# Swapping side chains on a minibinder against a DUF2384 domain

The surface this binder covers is a patchwork of helix and loop in the C-terminal part of a DUF2384 domain-containing protein from a Gammaproteobacteria bacterium. It mixes hydrophobic and aromatic side chains with several acidic ones, and runs out to the very end of the chain.

The target's sequence: MSANLMQVLGGRQVFGARAHRVDLLAEIERGLPIKAYERVAHTLALSPDEEDRLLQVSLRTRARWKRRSRLDPAVSDRVARLARILALAEEVLEDRSHAVGWLREPSESLGGRRPLEVLATDAGAEKVSNLLYQMEYGLYA

The starting binder: SLTEGQRDALRAVRAELDESRPEDALRAAEDLVRRYGDSPDSQAIVRAAREIRYVAMVRIRRIEAQ

Folding the sequences together gives this model.
Amino acid sequence: MSANLMQVLGGRQVFGARAHRVDLLAEIERGLPIKAYERVAHTLALSPDEEDRLLQVSLRTRARWKRRSRLDPAVSDRVARLARILALAEEVLEDRSHAVGWLREPSESLGGRRPLEVLATDAGAEKVSNLLYQMEYGLYA
Amino acid sequence: SLTEGQRDALRAVRAELDESRPEDALRAAEDLVRRYGDSPDSQAIVRAAREIRYVAMVRIRRIEAQ
């Protein structure tokens, strides 16, 4: 897990002064702060339907969070998946607006689906990661 | 699917990348997206042009970093 992942999850605004000491693997296993979820969903402009499909978070689930500060581990894993891909896209495109735009625009390499649409699974995330790496290295023709 | 003319247009834009002119490729790809973006029957060329646009942006940044 890289410093870019920490920043996508909200950095100091979410983790406070301890952000530089956070073991993100342990944090994900225990449950990310709900503020990290909110940061990722806002940055990606996720609709309620997308939150349900990609993260399995319904409006009822969110209502239950009124008494909590942390996500359950399964939701944390799914949030971390999206955050990792966003961090990689930001690194490759060197611009947050372009990274979000790329994730939300139909891709010929995905048969017209948007990269964001396939991030509900690890297999989809791997394919999106591979597309970003192909873009970064600029294949020799 | 792409028409023959659309395929030729994409080939020309892709050739700009192959000849190390990513700024020209970026502009040409943006022109294709603008030209065909409202045509329901031409979304394949729009998707391909968008991909070329992103590749061109990455290459421009790589050149600037050198």

Every structure and binding effect here comes from computation, not experiment. The binder has 66 residues, so any higher residue number belongs to the target. Each mutant is built on the working design, meaning the best so far, and compared with it. We begin with a binder that the modelling cannot place reliably on the target.

## Mutant 1: A48V

A48V, in the binder's third helix, lowers predicted affinity. Valine is bulkier than alanine and less comfortable in a helix, but neither version has a trustworthy pose, so no contact can be blamed. Alanine stays.

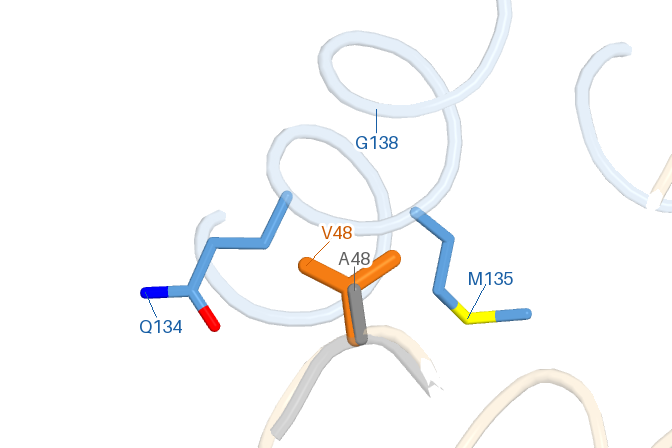
A48V near target Q134, M135 and G138, with the old binder laid onto the new pose; the old side chain is gray, the new one orange and the target's residues blue. In every panel, a dashed line is a polar contact in that particular model; the text counts only contacts that most of the models share.

## Mutant 2: R47K

With R47K, one position earlier, predicted affinity falls. Lysine keeps the positive charge but has fewer ways to donate hydrogen bonds. The binder's placement remains uncertain, leaving the loss unexplained, and we keep arginine.

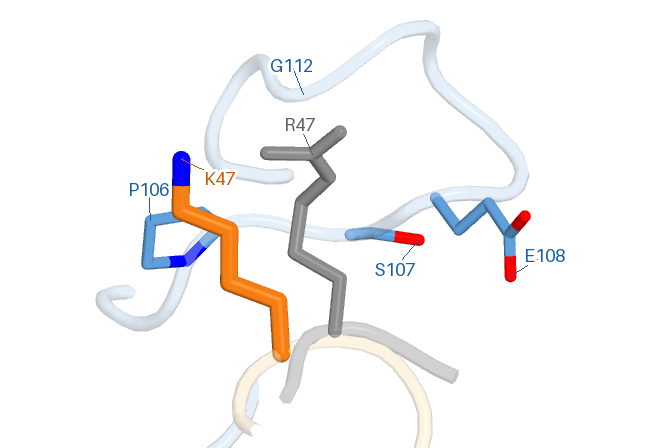
R47K with target P106, S107, E108 and G112.

## Mutant 3: R62N

Near the end of the third helix, R62N brings predicted affinity down. A long cation becomes a short, neutral amide, which might matter on an acidic surface, though there is no dependable pose to check this against. The swap is dropped.

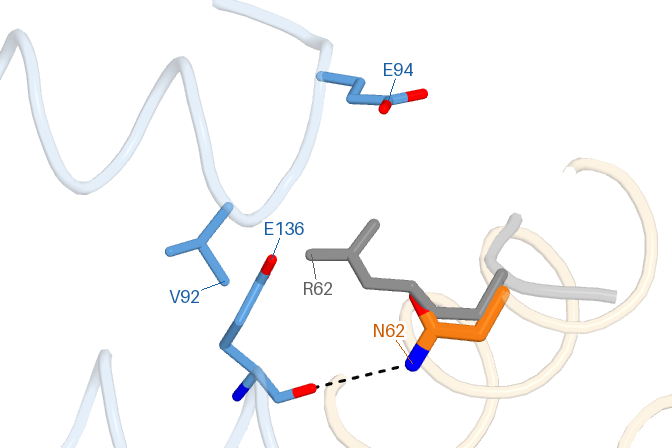
R62N with target V92, E94 and E136.

## Mutant 4: R62H

R62H leaves predicted affinity about where it was. Histidine is also mostly uncharged, so lost charge alone is a poor explanation for the asparagine result. The binder is still not reliably docked, and the starting sequence remains the working design.

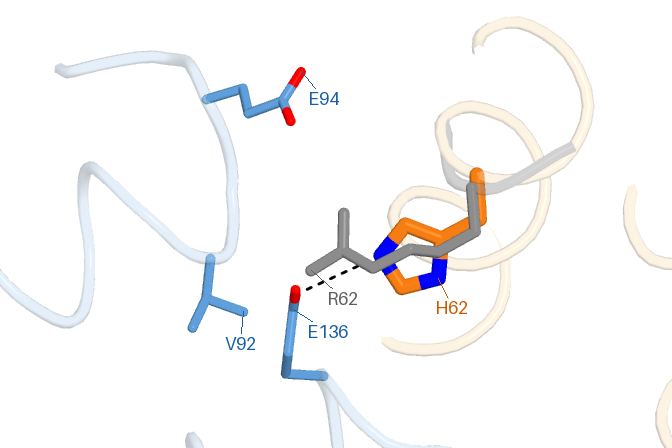
R62H with target V92, E94 and E136.

## Mutant 5: R47I and R61E

Pairing R47I with R61E reduces predicted affinity. The third helix loses two positive charges and gains a negative one, plausibly unhelpful against so many target carboxylates. With no settled pose and two simultaneous changes, that is only a guess. Neither is kept.

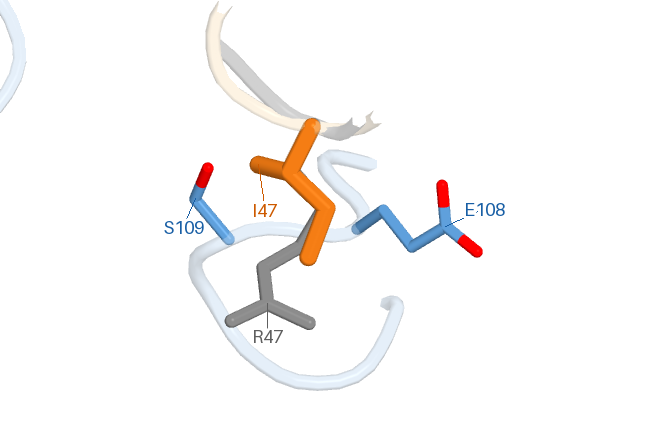
R47I near target E108 and S109, with the old binder laid onto the new pose.

## Mutant 6: R47I and R62K

When R47I is combined with R62K, predicted affinity rises. We now have a credible pose. The binder's I47 lies against the target loop at P106, S107 and E108, while K62 rests against target E136, forming a salt bridge with it and a hydrogen bond to its backbone.

The third helix thus has a hydrophobic contact at one point and a charge pair well along its length. R47I was also in the previous mutant, so its company evidently matters, but neither swap is tested alone. Both enter the working design.

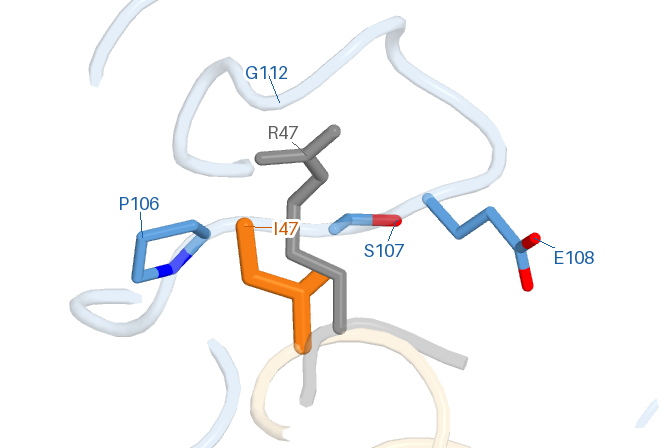
R47I with target P106, S107, E108 and G112.

## Mutant 7: E51F and R61D

E51F with R61D sends predicted affinity down sharply. The binder's E51 only grazed target S107, but R61 lay against E94 and hydrogen-bonded to the backbone of L93 and E94. Aspartate cannot donate those bonds and would bring a like charge toward E94, while phenylalanine adds bulk beside the serine. The mutant has no reliable pose to apportion blame, and both swaps are discarded.

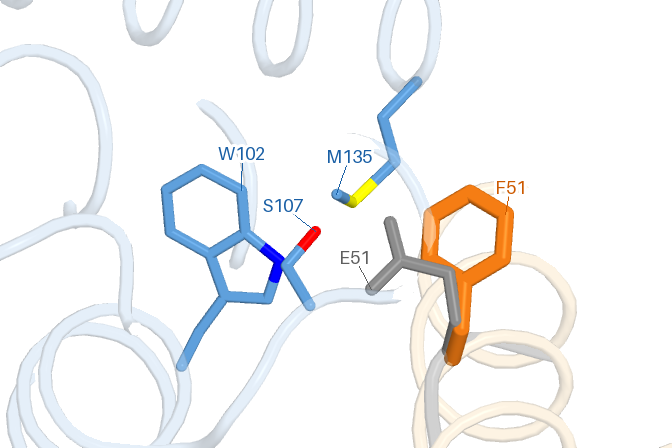
E51F near target W102, S107 and M135, with the mutant laid onto the earlier design's pose.

## Mutant 8: I47Y and E51D

Predicted affinity goes up with I47Y and E51D. Tyrosine keeps the contacts with target P106 and E108 and reaches G112 in place of S107; a flat ring suits the exposed faces of proline and glycine. The shorter D51 settles against S107 and hydrogen-bonds to it and to the backbone of E108 and S109, despite sitting near E108's negative charge.

Elsewhere, binder A48 meets E108, R14 loses its salt bridge to E108, and Y54 leaves target H98. The better fit to the loop seems to outweigh the losses, and we carry both swaps forward.

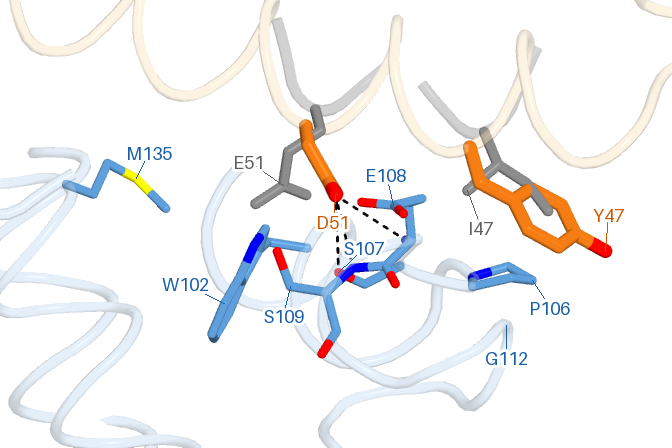
I47Y and E51D with target W102, P106, S107, E108, S109, G112 and M135.

## Mutant 9: R14Q, A48G and M57D

Together, R14Q, A48G and M57D produce a large rise in predicted affinity. In the first helix, R14 had no consistent partner, whereas Q14 lies against target G138 and Y140 and hydrogen-bonds to the backbone of L139. G48 only brushes E108 and Y140, where alanine pressed on E108. D57 turns methionine's nonpolar contact with target H98 into a hydrogen bond.

The pose also shifts. Binder L2 and R7 reach E108, the latter by a salt bridge, and L10 meets Y140. D51 loosens its hold on the loop but escapes the nearby charge of E108. Removing the methyl at 48 may allow this reseating, though the credit cannot be divided. All three join the working design.

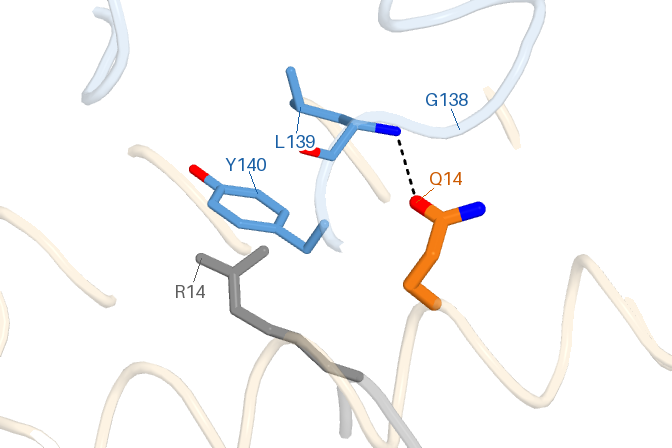
R14Q with target G138, L139 and Y140.

## Mutant 10: Y47L, R59K and R61V

The combination Y47L, R59K and R61V cuts predicted affinity steeply. Leucine still covers target P106 to E108 but misses G112. K59 fails to keep arginine's hydrogen bond to the E136 backbone, and V61 gives up the bonds to H98 and the backbone of L93 and E94.

The binder's R7 bridge to E108 and its Y54 contact with E105 go too. The damage is probably cumulative, and none of these swaps is kept.

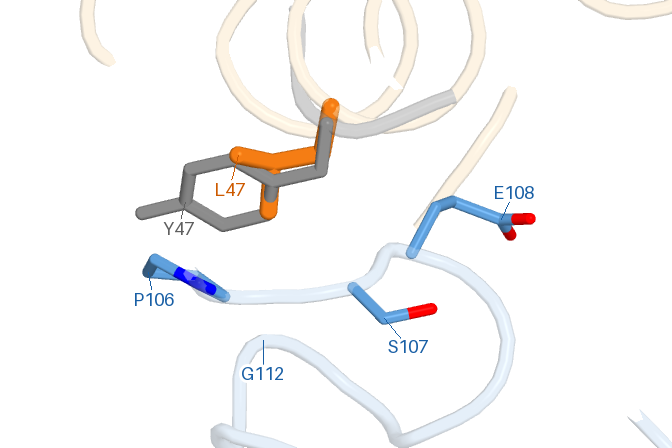
Y47L with target P106, S107, E108 and G112.

## Mutant 11: G48Y

On its own, G48Y causes a large fall in predicted affinity. Tyrosine makes real contact with target E108 and Y140, which glycine hardly reached, and binder A44 now touches E108. But L2 and R7 lose E108, and D51 loses its hydrogen bond to S107. The ring likely acts as a wedge, making its own contacts at the expense of others. We stay with glycine.

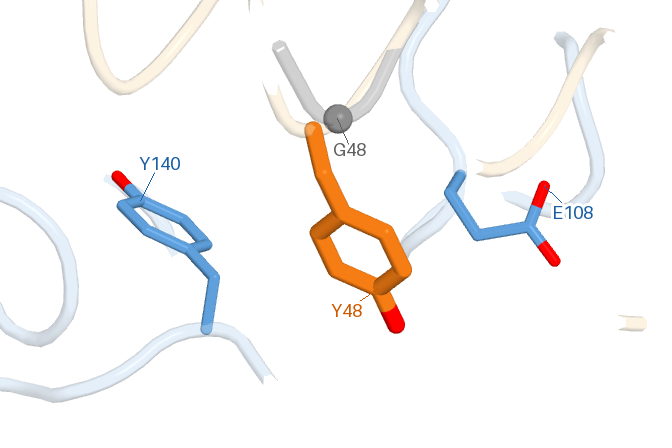
G48Y with target E108 and Y140.

## Mutant 12: Q14R, Y47D and D57M

Predicted affinity plunges with Q14R, Y47D and D57M. The binder can no longer be placed with confidence. Two swaps are reversions, removing the glutamine that held the target's tail and the aspartate bonded to H98. The third replaces the ring on the P106 loop with a carboxylate that E108 could repel. Any of them might contribute, and the working design stands.

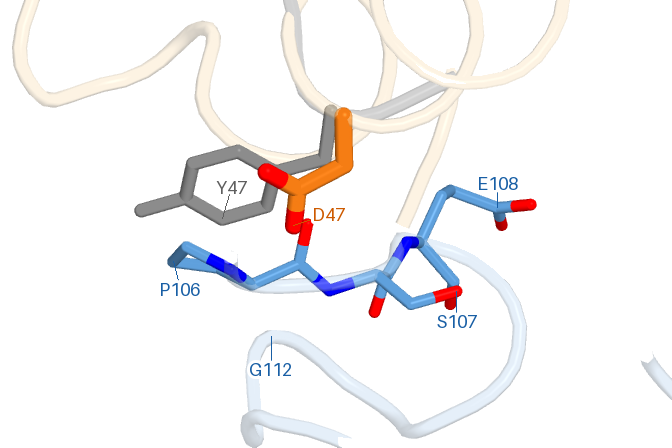
Y47D near target P106, S107, E108 and G112, with the mutant laid onto the earlier design's pose.

## Mutant 13: L10A and A44E

For L10A plus A44E, the fall in predicted affinity is large. Binder L10 rested on target Y140, and alanine probably cannot reach that far. A44 just skimmed E108, so glutamate there risks putting two acids together. Both explanations rest on the old pose, since the mutant lacks a convincing one. Neither swap survives.

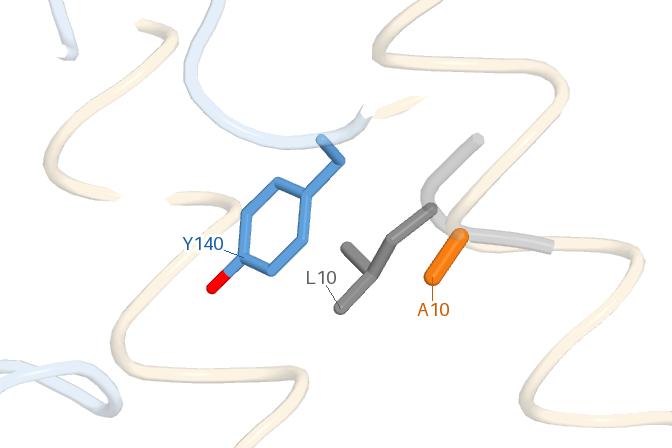
L10A near target Y140, with the mutant laid onto the earlier design's pose.

## Mutant 14: I52L

I52L, in the third helix, raises predicted affinity. Isoleucine touched target Y140; leucine touches both L139 and Y140, and binder Q14 adds a hydrogen bond to the Y140 backbone. The two side chains are the same size, so the gain probably comes from shape, with leucine branching farther from the backbone and fitting the hydrophobic tail better. It goes into the working design.

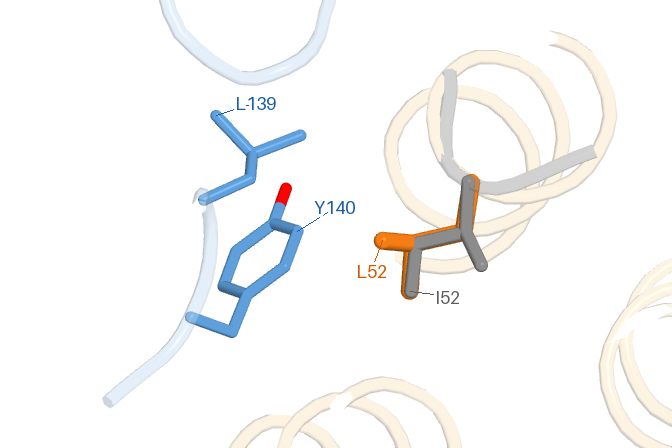
I52L with target L139 and Y140.

## Mutant 15: L2I and D57P

With L2I and D57P, predicted affinity declines. In the binder's N-terminal loop, I2 only grazes target E108, where leucine sat against it. Proline loses aspartate's hydrogen bond to H98 and may distort the third helix.

Consistent with that, binder R61 gains a salt bridge to E94 but loses its bonds to H98 and the E94 backbone, and K62 no longer rests against E94. We leave both swaps behind.

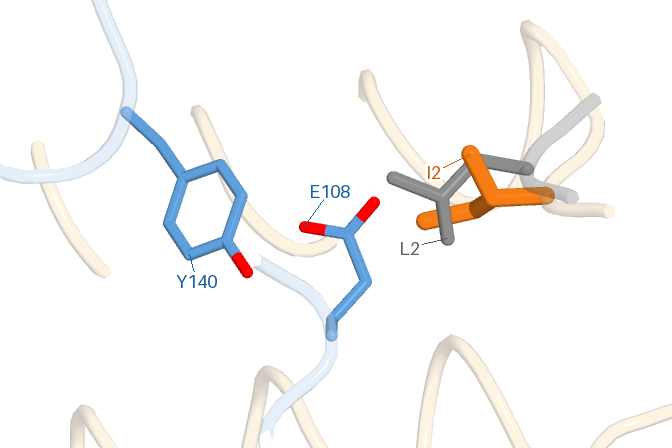
L2I with target E108 and Y140.

## Mutant 16: Q14F

Q14F lowers predicted affinity by a wide margin. Glutamine lay against target G138 and Y140 and hydrogen-bonded to the backbone of L139 and Y140. Phenylalanine is bulkier and cannot make those bonds, and the pose becomes unreliable. This single swap suggests that the tail's backbone needs a well-fitted polar partner here, so glutamine stays.

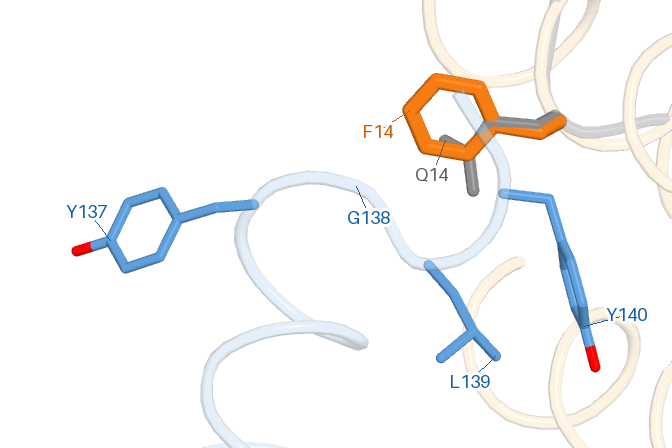
Q14F near target Y137, G138, L139 and Y140, with the mutant laid onto the earlier design's pose.

## Mutant 17: Y47R and G48A

Restoring two starting residues, Y47R and G48A, makes predicted affinity fall. Locally things look good: R47 touches the same loop residues as tyrosine and adds a salt bridge to target E108, while A48 makes fuller contact with E108 and Y140.

Farther away, binder L2 loses E108, R11 loses its contact with Y140, and R61 loses its bond to H98. This echoes G48Y and hints that even a methyl disturbs the seating, though the arginine may share responsibility. Neither is kept.

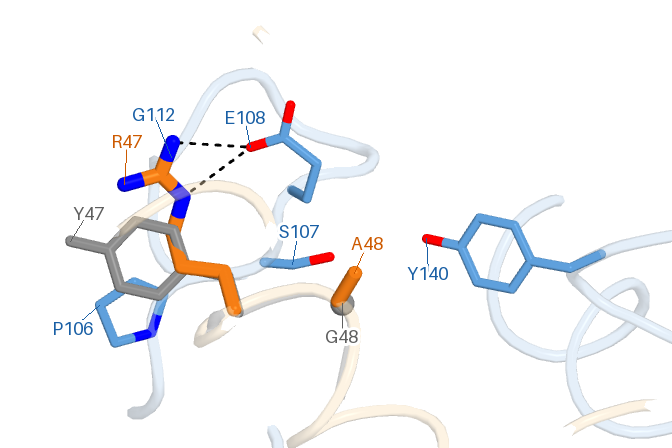
Y47R and G48A with target P106, S107, E108, G112 and Y140.

## What this target wants from a binder

The best design overall is mutant 14, which carries R14Q, R47Y, A48G, E51D, I52L, M57D and R62K. Its predicted affinity is far above that of the start, and its interface is modelled with confidence.

Its sequence: SLTEGQRDALRAVQAELDESRPEDALRAAEDLVRRYGDSPDSQAIVYGARDLRYVADVRIRKIEAQ

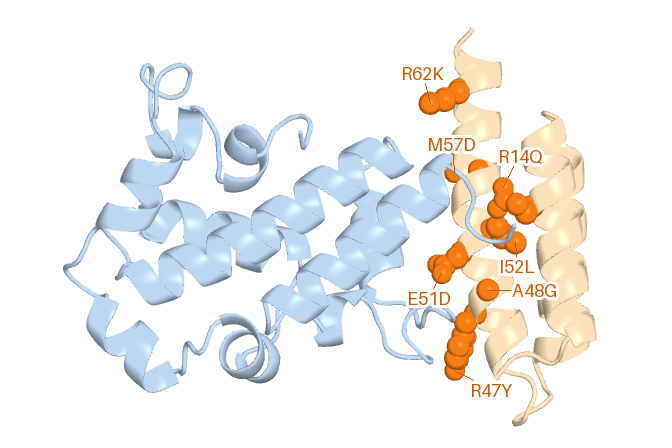
The whole final complex, with the target pale blue, the binder pale orange and the side chains that differ from the start as orange spheres.

At the target's tail, G138 to A141, the predictions favor hydrophobic cover combined with backbone hydrogen bonds. Binder L10 and L52 lie against Y140, L52 also meets L139, and Q14 and R11 bond to the main chain. Leucine at 52 and glutamine at 14 are both supported by single swaps.

Along the target's P106 loop, they favor an aromatic ring at binder position 47, glycine at 48, and a short hydrogen-bond acceptor at 51, where aspartate engages W102 and S107. Binder L2 rests against E108. Further along the third helix, Y54 lies across target L93, H98, W102 and E105, with V55 on M135 and V58 on L93 and E94.

The end of that helix does best with polar side chains. D57 bonds to target H98, R59 to the E136 backbone, and R61 to H98 and the backbone of L93 and E94, while K62 now pairs with E94. These preferences are less certain, since their support comes mainly from combined swaps.

The predictions argue against bulk at 48 and phenylalanine at 14. More tentatively, they disfavor proline at 57, trimming L10, replacing R61, and acids at 44 or 47 beside target E108. An added contact or salt bridge is no guarantee of higher predicted affinity when contacts elsewhere are lost along with it.